Designing a nanobody against a DUF4325 domain-containing protein

The target, a DUF4325 domain-containing protein: MSKLKYDFAKEFTDTPGPRYKKLGSFSGEEFREILRDLLKRYEKIEIDGSGIRSSFSPSFLSEAFSPLCQEMGEEYFFDRVSLISSKNPKLKEKFEFYSKNLQ

The starting nanobody, numbered sequentially along its chain: QVQLVESGGGLVQSGDSLRLSCTASGRDFSMYTIGWYRQAPGKRRELVADIRISGTKAYADSVKGRFTISRDNTKDTVYLQMNSLKPEDTAVYYCNAVHLRAKESYWGKGTQVTVSS

Backbone model:
């Protein structure tokens, strides 16, 4: 139906948090819940991570994305969801790796 | 906590324009994604257009180029300019305000748009 450019820093946080909600604010678990809701509303979602002041940890990426990737299947998940950064060109590669590999 | 009131609906002819307004009462209207949805009889409610807190806009393919969403946070109002209306645009149009992190979603009562051929 529609495509979304999601500004991660403005809409969620500029300092991504830990793996689970119980470990702290702005967790990968919390973002997974947000992404699940976004997937109900938009056909494609490009998450722009350029605005963060820190980095996306492996544990954040794994928790936010891997369960959905497993549920949807890799081909369909990556067709609908991407994470990119103009400041960190390698972020897309990390996103794809940790979406496929629960850490 | 957020109350939404839609206005601007009505009966028009194919090719006409209408401008819908959604005015919010409550706090932090700028902290919400505001969108227009529509529901025709016997059909599911569908997203027409929304505008995020970042200012990013999204449109359904069926309305791209004809509809324009805009936001005035000083008036707590979101507008949907609907040009080149078609009978297929006939529906009840609903305003929706969403704060995903807070898990808040509010709906207006809707405004009828009817486009005659």
């Amino acid at each position: 139906m529609s495509k979304l450019k999601y500004d991660f820093a403005k809409e969620f946080t500029d300092t991504p948090g830990p793996r689970y909600k119980k470990l702290g604010s702005f967790s990968g678990e919390e973002f997974r819940e947000i992404l699940r809701d976004l997937l109900k509303r938009y056909e494609k979602i490009e998450i722009d991570g350029s605005g963060i002041r820190s980095s996306f940890s492996p544990s954040f990426l794994s928790e936010a994305f891997s369960p959905l990737c497993q549920e949807m299947g890799e081909e369909y998940f990556f067709d609908r969801v991407s994470l990119i950064s103009s400041k960190n060109p390698k972020l897309k590669e990390k996103f794809e790796f940790y979406s496929k590999n629960l850490q | 906590q957020v109350q939404l009131v839609e206005s601007g609906g009505g009966l028009v002819q194919s090719g006409d324009s209408l401008r819908l307004s959604c005015t919010a009462s409550g706090r932090d209207f700028s902290m919400y994604t505001i969108g227009w949805y529509r529901q025709a009889p016997g059909k599911r409610r569908e997203l027409v257009a929304d505008i995020r807190i970042s200012g990013t806009k999204a449109y359904a393919d069926s309305v791209k180029g004809r509809f324009t969403i805009s936001r005035d946070n000083t008036k707590d109002t979101v507008y949907l300019q609907m040009n080149s209306l078609k009978p297929e645009d006939t529906a009840v149009y609903y305003c929706n305000a969403v704060h995903l992190r807070a898990k808040e979603s509010y709906w207006g009562k809707g405004t009828q748009v009817t486009v005659s051929s």

All structures and binding effects described here are computed predictions, not measurements.

Step 1. I53L in the binder's CDR2 produces equivalent predicted binding to the starting design, which remains the reference, or best design so far. Both side chains rest against target E11, and binder A58 picks up contact with target Y42. The site appears to accept either of these similarly sized hydrophobic residues.

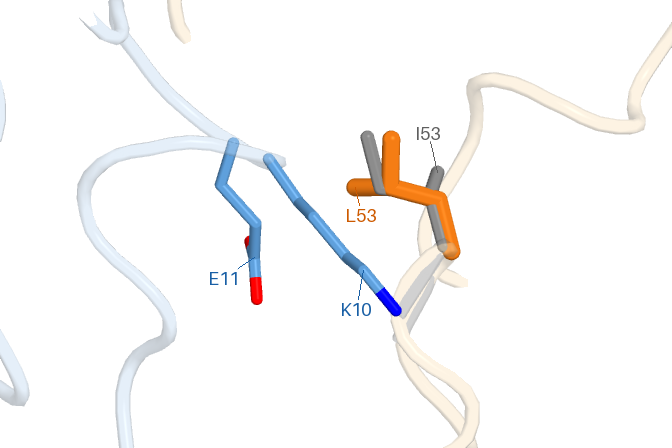
I53L near target K10 and E11, with the old side chain gray, the new one orange and target residues blue. Throughout, dashed lines are the polar contacts of just the one model drawn; a bond that most other predictions lack is treated as absent in the text.

Step 2. Relative to the reference, L100F in CDR3 is predicted to bind better and is carried forward. Leucine lies against target L38, whereas phenylalanine only grazes target E11 and I34, and binder R101 loses contact with I34. These contacts do not explain the gain.

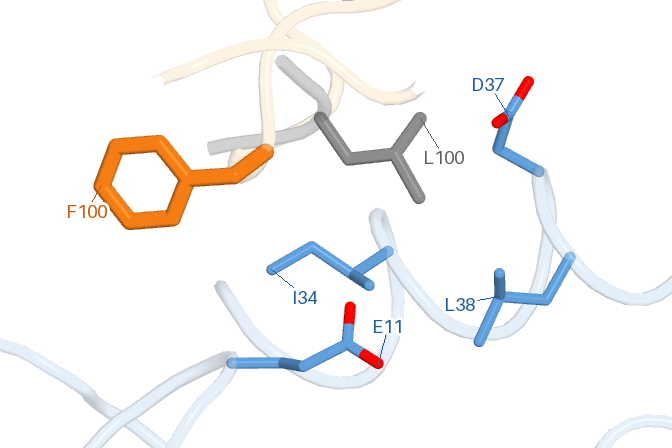
L100F near target E11, I34, D37 and L38.

Step 3. When I53N+N96D+K103V is introduced into the reference, predicted binding is greatly weakened, and no reliable bound structure emerges. In the reference, binder I53 sits against target E11, N96 in CDR3 hydrogen-bonds to target R41, and K103 has no consistent partner. Disturbing the first two may be costly, but the three effects cannot be separated.

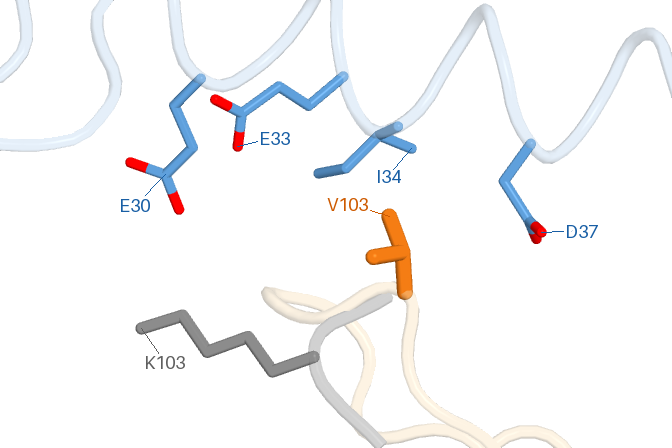
K103V near target E30, E33, I34 and D37.

Step 4. D50Y+T56V in CDR2 produces much looser predicted binding than the reference, leaving the binder's placement uncertain. Binder D50 touches and hydrogen-bonds to target Y42, while T56 only brushes target L4 and K5. A bulky tyrosine may crowd Y42 and spoil that bond, though valine's removal of a hydroxyl could also matter.

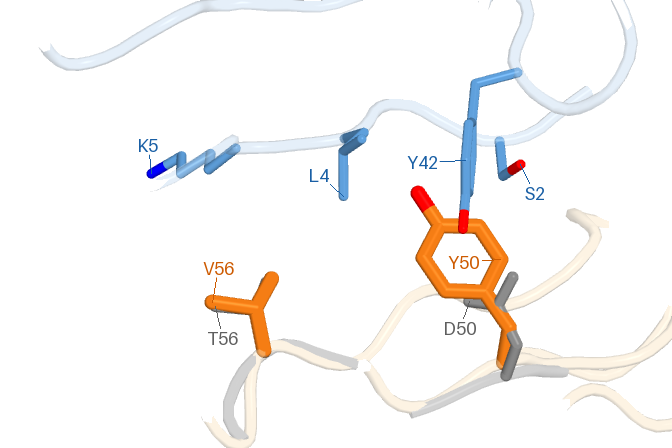
D50Y+T56V laid onto the earlier design's pose, near target S2, L4, K5 and Y42.

Step 5. Relative to the reference, T33V in CDR1 is expected to bind worse and is dropped. Threonine has no lasting target contact, and valine, which replaces its hydroxyl with a methyl, only skims target R41. So small a contact change leaves the loss unexplained.

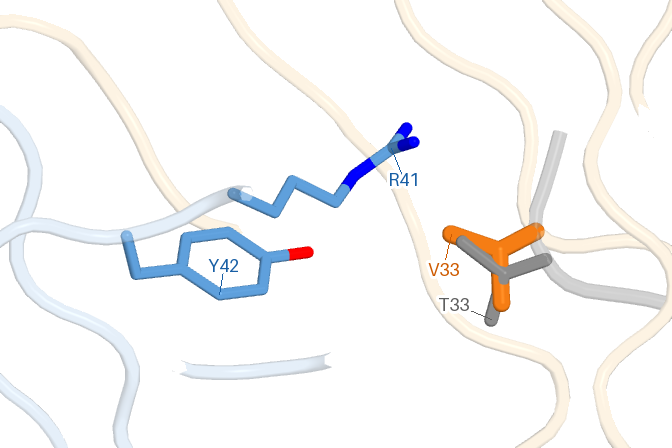
T33V near target R41 and Y42.

Step 6. When D50G+R52Y+Y59E is introduced into CDR2, predicted binding is greatly weakened, with no dependable model of the complex. In the reference, binder D50 and R52 both hydrogen-bond to target Y42. R52 also lies against target L4 and Y6 and forms a salt bridge with E11, while binder Y59 just reaches target S2. Replacing both partners of Y42 at once is a plausible cause.

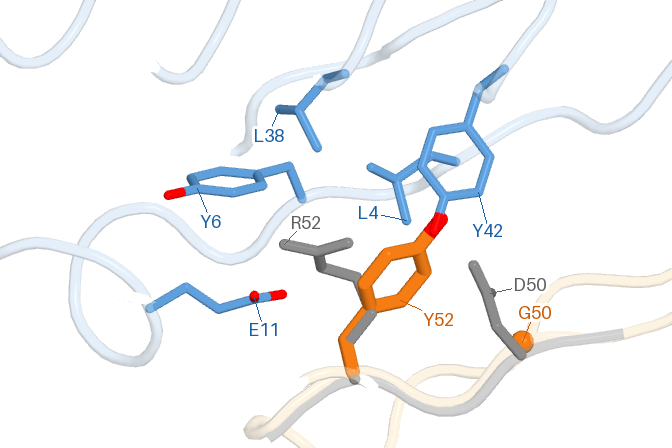
R52Y+D50G laid onto the earlier design's pose, near target L4, Y6, E11, L38 and Y42.

Step 7. A58V in CDR2 produces much tighter predicted binding and becomes the reference. Alanine contacts only target Y42; valine keeps that contact and also reaches target L4. Its two extra methyl groups probably fill space between these residues, shielding more nonpolar surface from water.

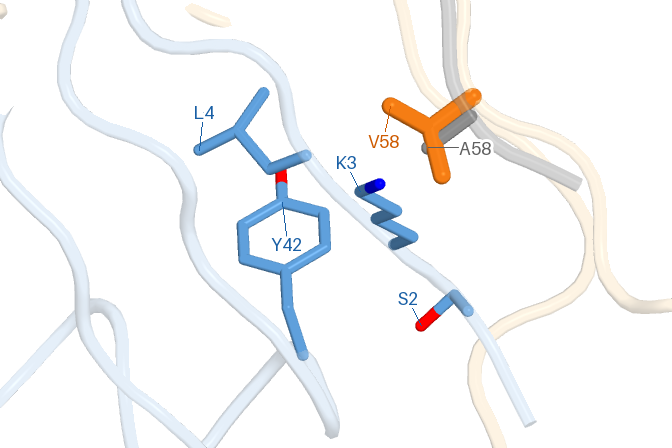
A58V near target S2, K3, L4 and Y42.

Step 8. Relative to the reference, R52E+V58I in CDR2 is predicted to bind far worse, and no trustworthy arrangement is found. Binder R52 pairs with target E11, so glutamate there would turn attraction into repulsion. Isoleucine might also overfill the space V58 occupies against target L4 and Y42, but neither mutation is tested alone.

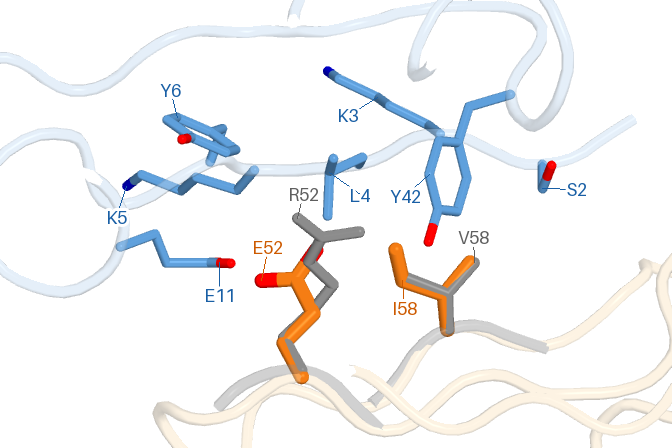
R52E+V58I laid onto the earlier design's pose, near target S2, K3, L4, K5, Y6, E11 and Y42.

Step 9. When T33S+R52I is introduced into the reference, predicted binding is greatly weakened. Binder S33 loses threonine's faint contact with target E11. I52 still touches E11 but gives up the salt bridge, the contact with target L4 and the hydrogen bond to target Y42. Binder D50 also stops packing against Y42. New contacts from binder S54 to E11 and from F100 to target I34 and D37 do not compensate. Isoleucine may be too short to span this site.

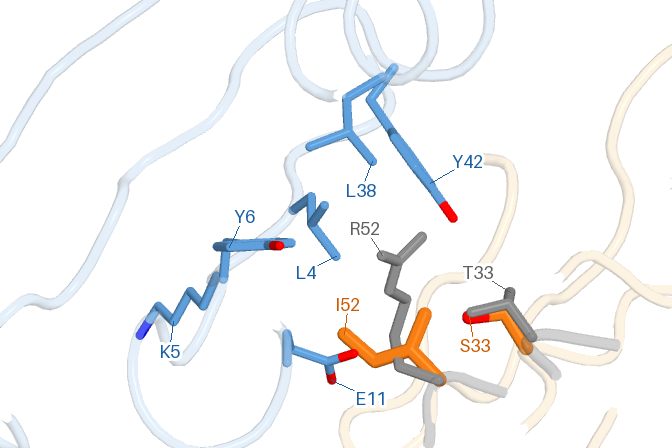
R52I+T33S near target L4, K5, Y6, E11, L38 and Y42.

Step 10. R52F+T56S+H99N produces tighter predicted binding, and all three mutations enter the reference. Binder F52 gives up arginine's salt bridge and hydrogen bond but nestles among target L4, E11, L38 and Y42. S56 hydrogen-bonds to the backbone of target K5, which threonine only grazed. Position 99 in CDR3 has no stable contact before or after. Binder I53 trades packing on E11 for a backbone hydrogen bond to it, while S54 gains a similar bond and touches target D7. The ring plausibly suits this largely nonpolar pocket, although the credit cannot be divided.

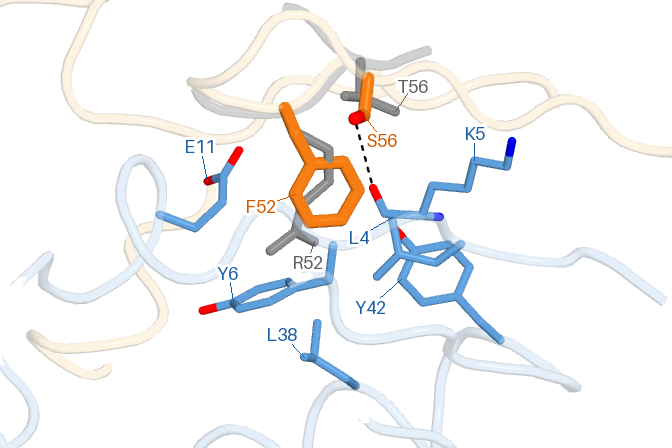
R52F+T56S near target L4, K5, Y6, E11, L38 and Y42.

Step 11. Relative to the reference, S54R+S56D in CDR2 is expected to bind far worse, and the complex cannot be modelled reliably. Binder S54 fits against target D7, K10 and E11, hydrogen-bonding to E11 through both backbone and side chain, while S56 bonds to the target K5 backbone. Larger, charged residues probably disrupt this close network, even with opposite charges nearby.

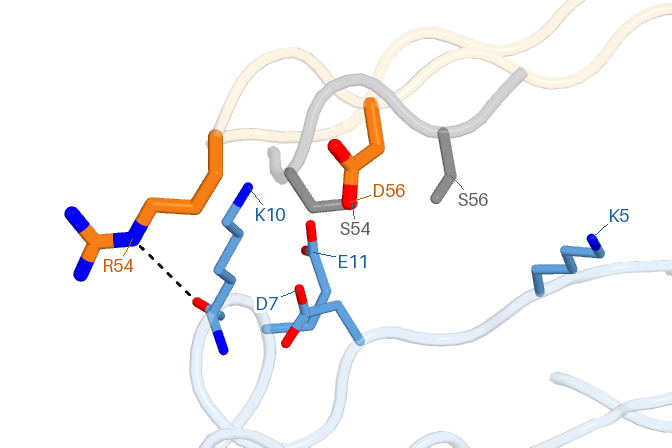
S54R+S56D near target K5, D7, K10 and E11.

Step 12. When M31K is introduced into CDR1, predicted binding is left essentially unchanged, and the reference stays. Neither methionine nor lysine keeps a contact with the target, so the added charge presumably has little to act on.

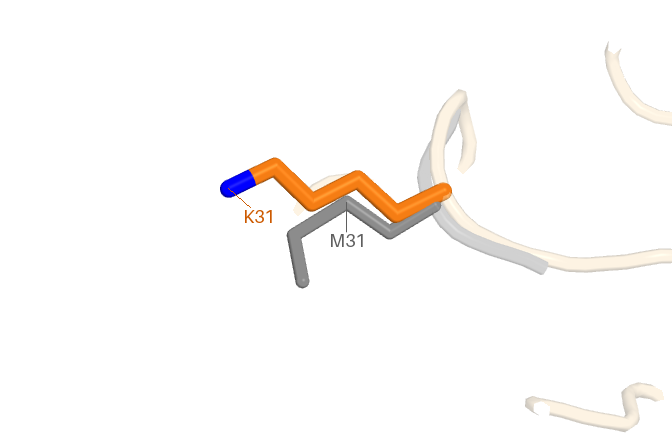
M31K, with no target residue close enough to draw.

Step 13. S56K+N96S+F100Y produces much looser predicted binding than the reference. Binder K56 loses the bond to the target K5 backbone, and S96 loses a light contact with target R41. Binder F100 by now lies across target I34, D37, L38 and R41; tyrosine hydrogen-bonds to D37 but packs against only I34 and D37. The binder's framework Y37 loses its bond to R41, and its D50 and F52 stop packing against target Y42, although its L47 reaches target M1. The losses are too widespread to assign to one mutation.

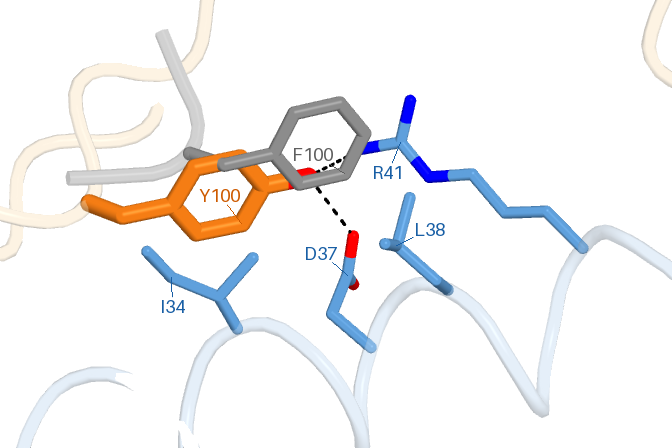
F100Y near target I34, D37, L38 and R41.

Step 14. Relative to the reference, F100Q is predicted to bind far worse. Glutamine hydrogen-bonds to target D37 and the I34 backbone and still touches I34 and L38, but it loses R41. Three other binder contacts disappear: Y37 with R41, F52 with L38, and R101 with I34. This single mutation suggests that new hydrogen bonds cannot replace a broad nonpolar ring against this target helix.

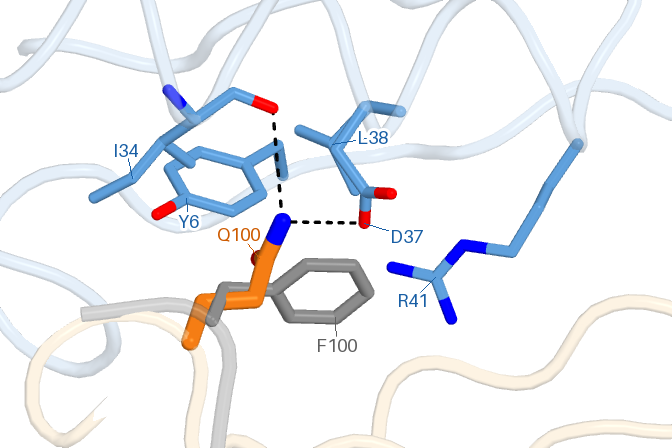
F100Q near target Y6, I34, D37, L38 and R41.

Step 15. When I53L+N96R+F100L is introduced into the reference, predicted binding is weakened. Binder L53 keeps its backbone bond to target E11 and adds packing there. R96 brings a positive charge close to target R41, and L100 covers target I34, D37 and L38 but misses R41. Binder Y37 loses its bond to R41, while L47 and D50 lose packing against target Y42. Repulsion and the missing ring may both contribute, the latter in keeping with step 2.

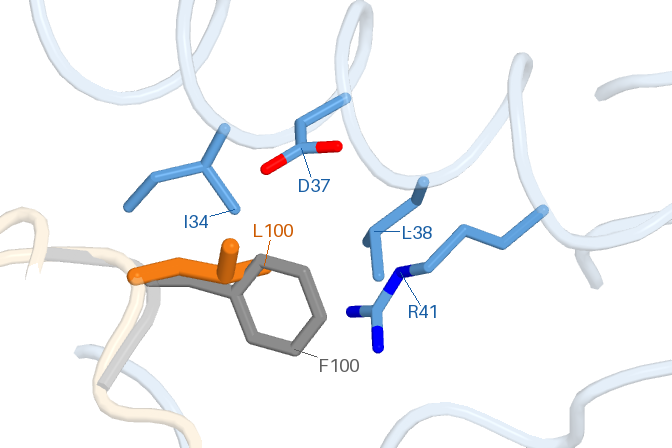
F100L near target I34, D37, L38 and R41.

Step 16. T33V+K57E produces tighter predicted binding, and the pair is carried forward. Binder position 33 only brushes target E11 with either side chain, and position 57 in CDR2 has no regular partner before or after. Binder F52 gains contact with target Y6, and I53 with E11, so the effect may be indirect. Since T33V alone was unfavorable in step 5, the gain may reflect K57E, the pairing or the changed background.

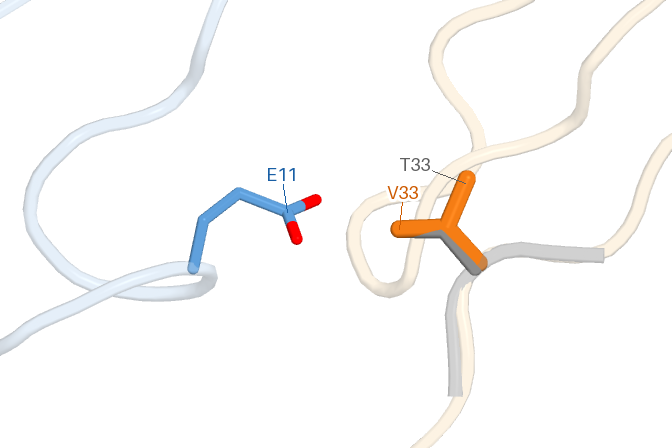
T33V near target E11.

Step 17. Relative to the reference, S54N is expected to bind worse and is dropped. Asparagine keeps serine's packing against target D7 and K10 and the backbone bond to E11, but its side chain bonds to D7 instead of E11. Binder S56 also loses its bond to the target K5 backbone. As in step 11, a residue larger than serine seems to unsettle this loop.

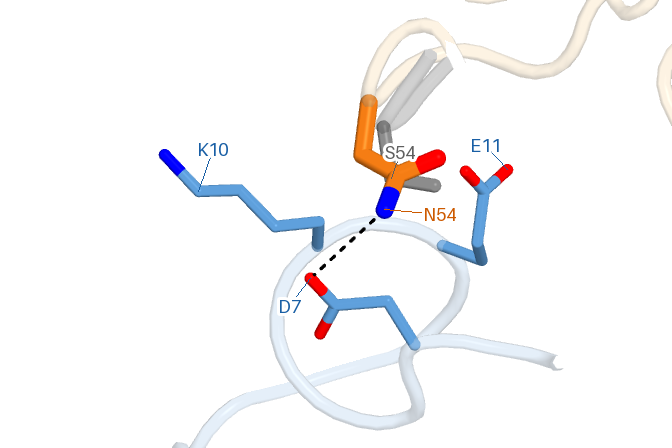
S54N near target D7, K10 and E11.

The best design overall comes from step 16 and carries T33V+R52F+T56S+K57E+A58V+H99N+L100F. Its interface is modelled with confidence, and it is predicted to bind far better than the starting nanobody.

Final sequence: QVQLVESGGGLVQSGDSLRLSCTASGRDFSMYVIGWYRQAPGKRRELVADIFISGSEVYADSVKGRFTISRDNTKDTVYLQMNSLKPEDTAVYYCNAVNFRAKESYWGKGTQVTVSS

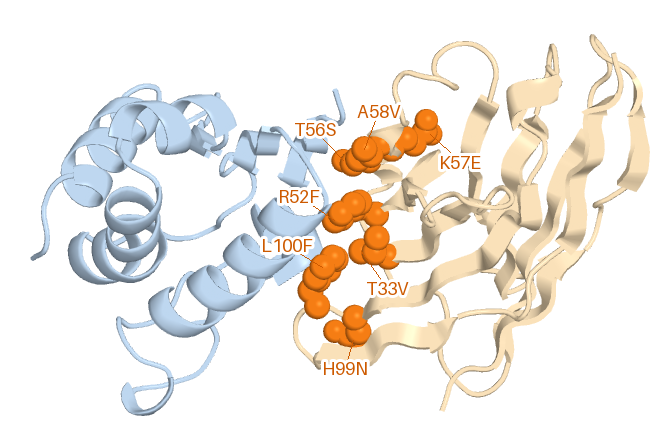
The whole final complex, with the target pale blue, the binder pale orange and side chains that differ from the start as orange spheres.

The predictions favor well-fitted nonpolar side chains at three binder positions. Valine at 58 bridges target L4 and Y42, and phenylalanine at 100 covers target I34, D37, L38 and R41; single mutations support both. Phenylalanine at 52 sits among target L4, Y6, E11, L38 and Y42, though its support comes from a combined change.

Around these, the predictions favor keeping the binder's polar contacts: small serines at 54 and 56 for target E11 and the K5 backbone, D50 for target Y42, and Y37 and N96 for target R41. Binder R101, never varied, rests on target F12, F26 and I34 and forms a salt bridge with E30. Binder position 53 tolerates isoleucine or leucine, and 31 tolerates lysine.

The clearest substitutions to avoid are glutamine at 100 and asparagine at 54, whose new hydrogen bonds come at the expense of existing contacts. Combined mutations also argue, less firmly, against replacing D50, putting large or charged residues at 54 and 56, and placing like charges beside target E11 or R41.